The surface this binder covers on a luciferase from the Terrabacteria group combines hydrophobic side chains, polar loops and several arginines. The 65-residue minibinder meets it mainly through its first helix.

Target sequence: MPEIAIMIEGQNGLNWERWKRIAHAVEDLGFVGLYRSDHFTNANPPDKDSLELWVSLTWLASHTSRIEFGPLVTPVSFRHPVFTARMAKDVDDLSGGRLVLGVGAGWQEREHAMFGFDLLSVRERFARFEEGLEVITRLLRSEERVTFYGRYYHLQDAILLPRPHRPGGPPVLIGGNGPRRTLPLVARYADEWNAVFIPPARIAELNARLDELLRAEGRRPSDVRRSLMTGLIFGRDATELARKLEGRPPADELRARGLIVGMPSEVREQIAALDTVGVQRVMLQWLGLDDVDGLAALAEALLH

Starting binder sequence: MTTEEELEQNFQEAVIIMNQIAYVQFDDLLDAADEKGETVESFELESIPNYPDGSSRKIVITLRA

All structures here are computed, and each outcome reflects a prediction about the interface rather than a measured affinity. Every step mutates the current lead, the best binder so far, and only improvements carry forward.

## Step 1: position 10

Q: Is N to E at position 10 a gain or a loss for binding?

A: A predicted loss. Binder N10 hydrogen-bonds to the backbone of target E246, whereas the variant cannot be placed confidently. Glutamate may suffer from lacking a hydrogen-bond donor and bringing negative charge near E246.

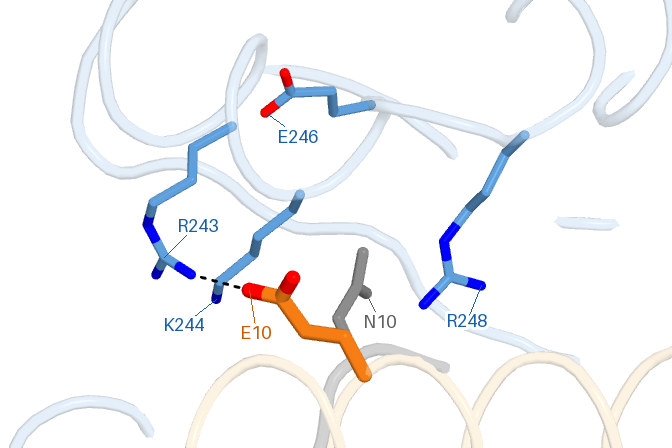
N to E at position 10, with the old side chain gray, the new orange, and target R243, K244, E246 and R248 blue. The close-ups each come from a single predicted structure, whose polar contacts are dashed; some don't hold up in repeat predictions, and the text doesn't count them.

## Step 2: positions 35 and 43

Q: Does E to D at position 35, with F to L at position 43, lose or gain affinity?

A: Neither, by prediction. The shorter acid keeps the salt bridge to target R180, and leucine, like phenylalanine, only grazes target E109.

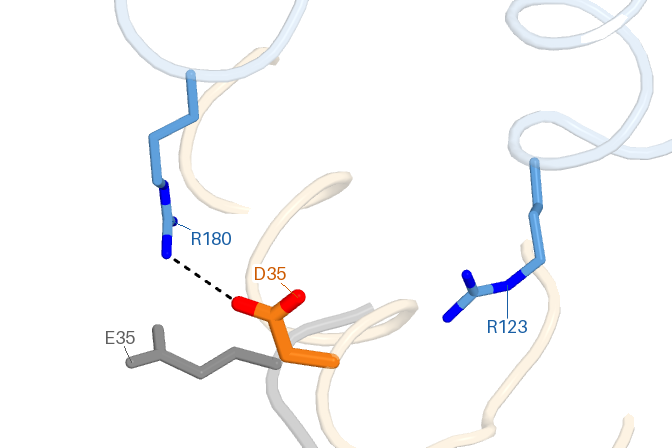
E to D at position 35 near target R123 and R180, with the old binder overlaid on the new pose.

## Step 3: position 6

Q: Does E to P at position 6 make binding tighter?

A: No, modelled binding is about as tight. Proline rests against target R243, which glutamate hardly reaches. Proline often disrupts helices, but may be tolerated this near the helix's start.

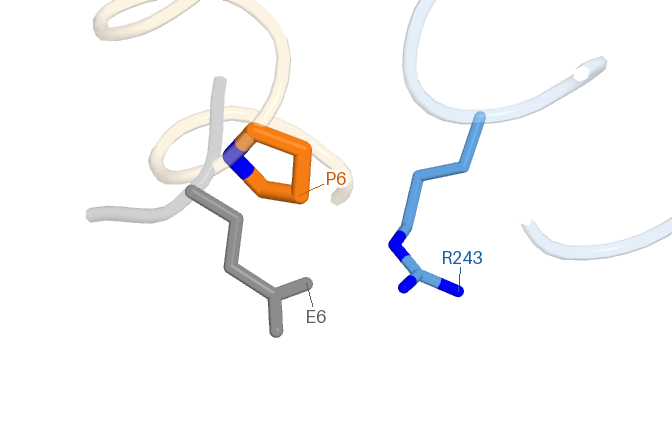
E to P at position 6 beside target R243.

## Step 4: position 31

Q: What's the verdict on D to V at position 31?

A: Neutral, with predicted binding little changed. Aspartate touches target P179 and forms a salt bridge with R180. With valine, the binder shifts and this position meets target R181 instead. New contacts elsewhere may offset the lost bridge.

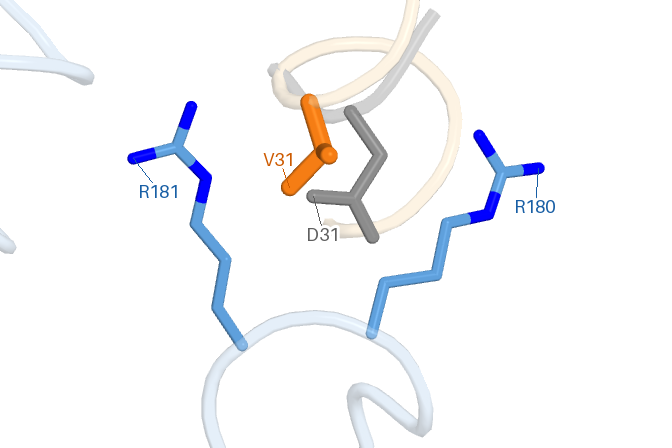
D to V at position 31 near target R180 and R181, with the old binder overlaid on the new pose.

## Step 5: positions 24 and 43

Q: With V to I at position 24 and F to Y at position 43, does the binder hold the target more tightly?

A: No, computed binding is essentially unchanged. Isoleucine keeps valine's contact with target V196 and adds N177 and F197, while tyrosine settles against target E109. Extra contact alone evidently need not help.

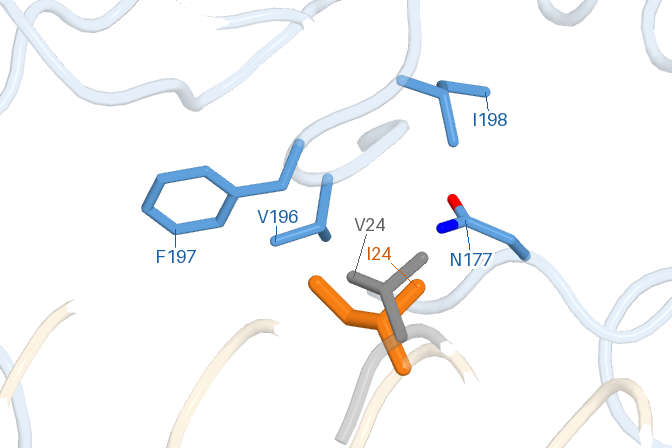
V to I at position 24 among target N177, V196, F197 and I198.

## Step 6: position 13

Q: Would you call E to S at position 13 a gain or a loss?

A: A predicted wash. Serine gives up the salt bridge to target R248 but still touches L287, suggesting that the bridge is dispensable here.

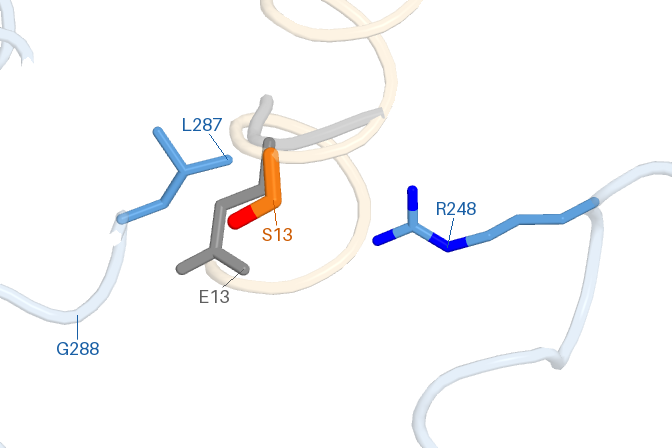
E to S at position 13 near target R248, L287 and G288.

## Step 7: position 16

Q: Does I to V at position 16 lose or gain affinity relative to the current lead?

A: It is predicted to lose affinity. Isoleucine nestles against target N12 and L287, and the variant has no reliable placement. Valine, one carbon smaller, may underfill that space.

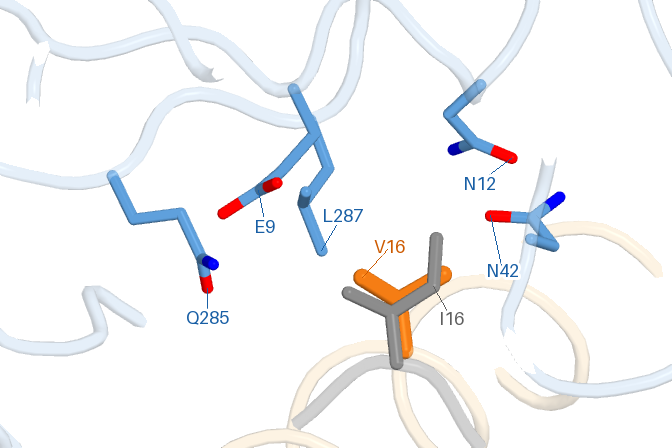
I to V at position 16 among target E9, N12, N42, Q285 and L287.

## Step 8: position 21

Q: Does I to E at position 21 tighten binding?

A: No, expected binding is about the same. Isoleucine lies against target F197, R257 and L259. Glutamate keeps F197 and forms a salt bridge with R257, plausibly compensating for the lost packing.

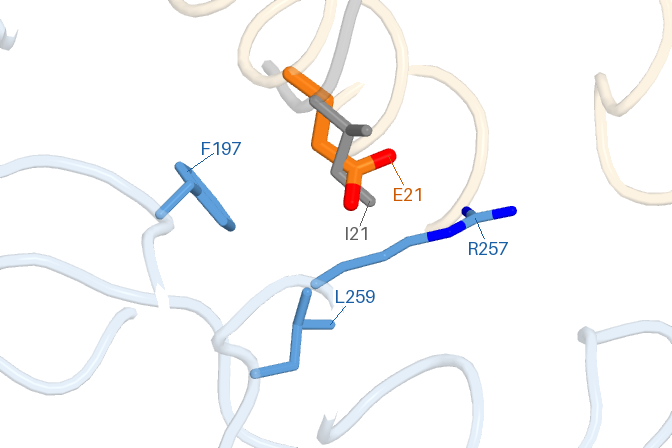
I to E at position 21 beside target F197, R257 and L259.

## Step 9: position 3

Q: What's the verdict on T to R at position 3?

A: Favourable: predicted binding improves. Threonine has no consistent target contact, whereas arginine forms a salt bridge with target E246, probably anchoring the helix's start. Binder L7, I17 and Q20 also gain contacts with target E246, F197 and E9, respectively. The mutation joins the current lead.

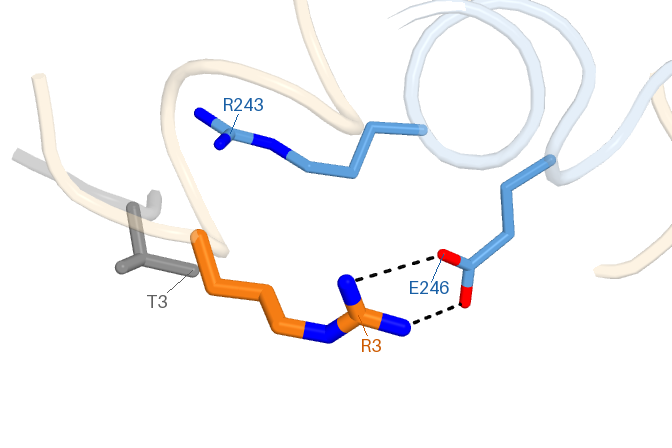
T to R at position 3 beside target R243 and E246.

## Step 10: position 10

Q: With N to D at position 10, does the binder hold on more tightly than the current lead?

A: No; predicted binding is weaker, and the binder's position becomes uncertain. Asparagine hydrogen-bonds to the backbone of target R243 and E246. Aspartate has nearly the same shape, which points to its charge or missing donor.

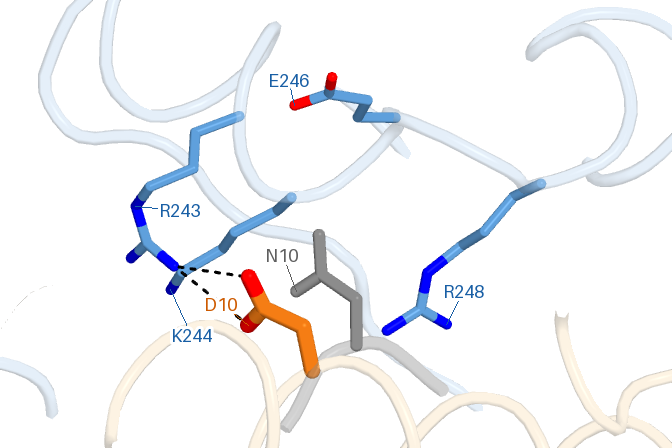
N to D at position 10 near target R243, K244, E246 and R248.

## Step 11: position 13

Q: Is E to V at position 13 a gain or a loss, in your view?

A: A large predicted loss, with no dependable bound arrangement. Glutamate pairs with target R248 and touches L287, but serine manages without the salt bridge. Valine's branched, nonpolar side chain may simply fit badly.

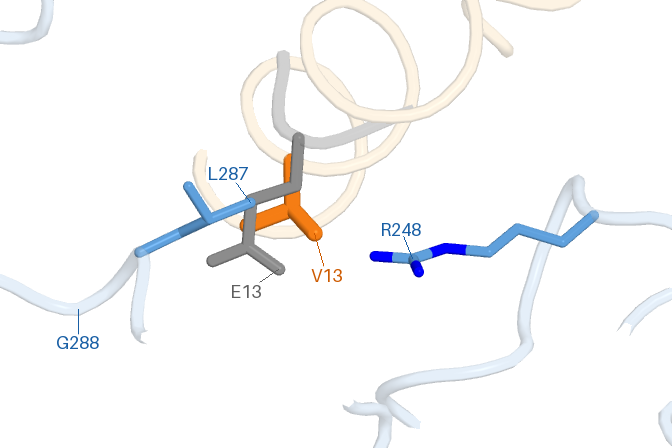
E to V at position 13 near target R248, L287 and G288.

## Step 12: positions 10 and 20

Q: Does N to Q at position 10, with Q to Y at position 20, lose or gain affinity?

A: It gains predicted affinity. Binder Q10 retains an amide and a hydrogen bond to the backbone of target R243. At position 20, tyrosine drops the hydrogen bond to target Q285, keeps the one to E9, and extends packing beyond F197 to E9, V196 and M229. The ring may fill this site better, but neither mutation is tested alone. Both carry forward.

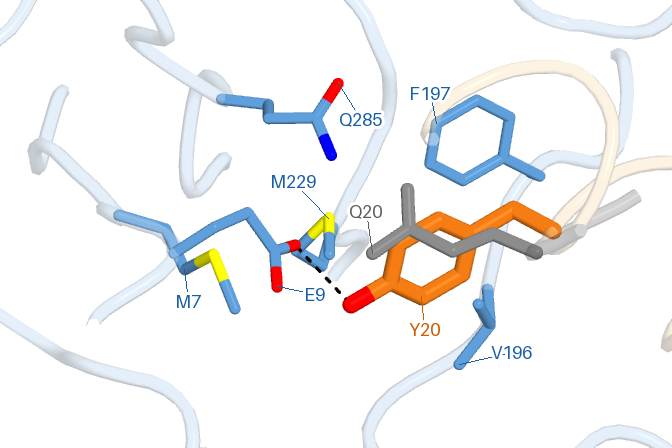
Q to Y at position 20 among target M7, E9, V196, F197, M229 and Q285.

## Step 13: position 26

Q: Does F to M at position 26 give tighter binding?

A: No, about equally tight in the prediction. Phenylalanine leans on target V122, while methionine finds no lasting partner, so that contact seems to matter little.

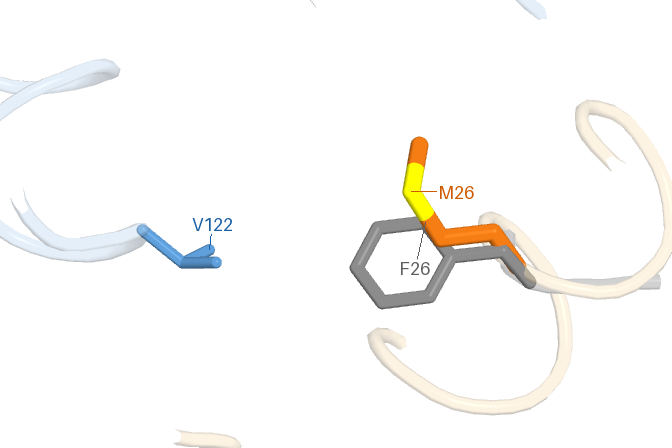
F to M at position 26 near target V122.

## Step 14: position 14

Q: What's the verdict on A to V at position 14?

A: Favourable: modelled binding improves. In the current lead, alanine only brushes target R248. The larger valine sits against it, probably making a snugger fit, though contacts also shift elsewhere. Valine is kept.

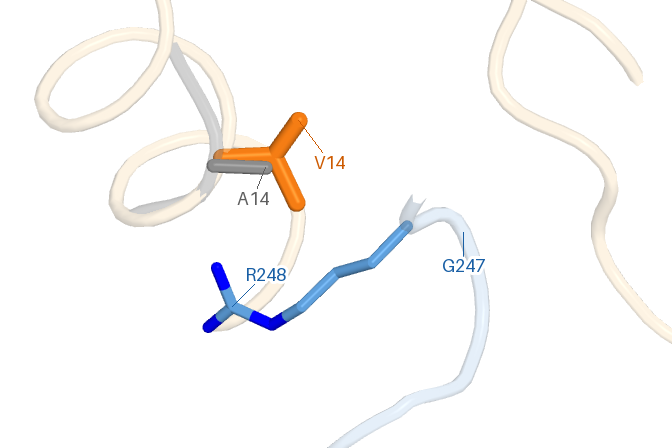
A to V at position 14 beside target G247 and R248.

## Step 15: position 64

Q: With R to N at position 64, is the target bound more tightly?

A: No, predicted binding is essentially unchanged. Both residues touch target E109 and hydrogen-bond to it through their backbone. Asparagine replaces the salt bridge with a further hydrogen bond, apparently an even trade.

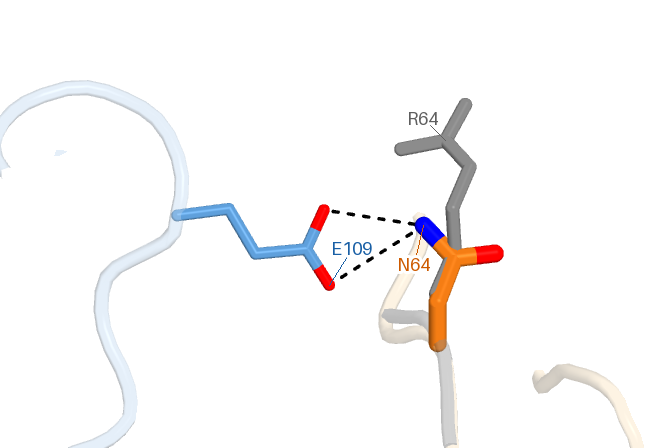
R to N at position 64 beside target E109.

## Step 16: position 13

Q: Would you expect a gain or a loss from E to W at position 13?

A: The prediction is a large loss. Glutamate contacts target R248 and L287, while the tryptophan variant yields no trustworthy placement. Its bulky rings may crowd the site.

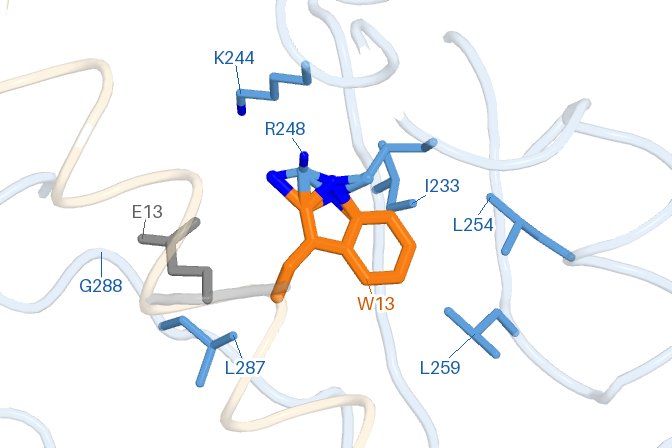
E to W at position 13 amid target residues including K244, R248, L259 and L287.

## Step 17: position 49

Q: Does P to F at position 49 lose or gain affinity?

A: It is computed to gain affinity. Both residues, on the binder's first strand, lie against target G247, so the local contacts do not explain why. Elsewhere, binder R3 and Q10 gain hydrogen bonds to the target backbone, while binder Y51 loses its packing on target E246 and G247. The mutation is kept.

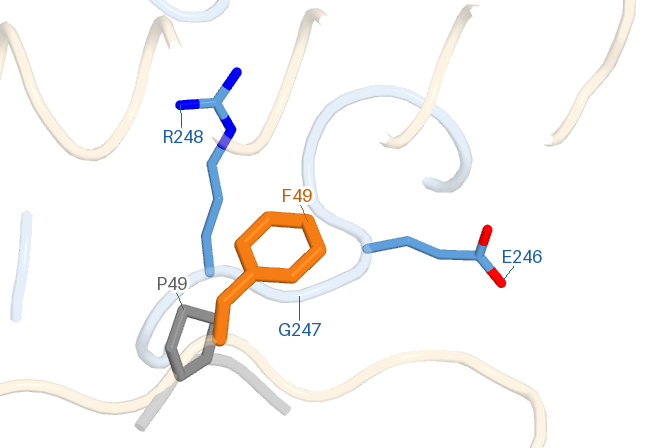
P to F at position 49 beside target E246, G247 and R248.

## The best design

The overall best carries R3, Q10, V14, Y20 and F49. Its predicted binding is far better than the start's, and its interface is confidently modelled.

Final binder sequence: MTREEELEQQFQEVVIIMNYIAYVQFDDLLDAADEKGETVESFELESIFNYPDGSSRKIVITLRA

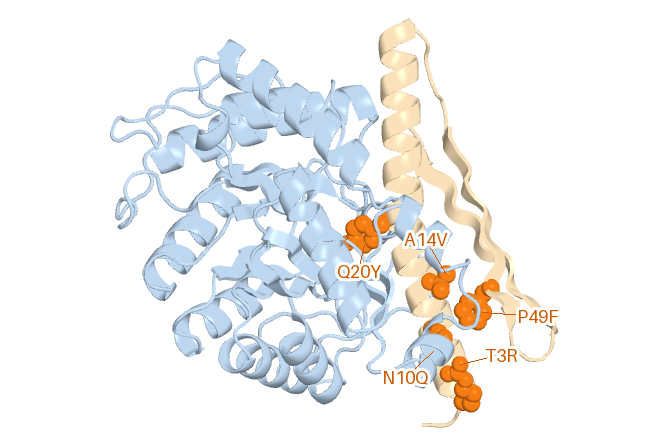
The final complex, with the target pale blue, the binder pale orange and side chains that differ from the start as orange spheres.

## What this target wants

Along the target stretch from R243 to R248, the predictions favour a binder with arginine at position 3, a neutral amide at 10, valine over alanine at 14 and phenylalanine over proline at 49. Mid-helix, they favour isoleucine at 16 against target N12 and L287 and, paired with glutamine at 10, tyrosine at 20 reaching target E9, V196, F197 and M229.

Binder acids at 28, 31, 34 and 35 meet target R202, R180 and R181, although the charge at 31 appears dispensable. The replacements tried at binder positions 6, 21, 24, 26, 35, 43 and 64 make little difference.

The predictions argue against acids at 10, shortening 16 to valine and, most strongly, branched or bulky hydrophobic residues at 13, where they favour glutamate or a small polar serine.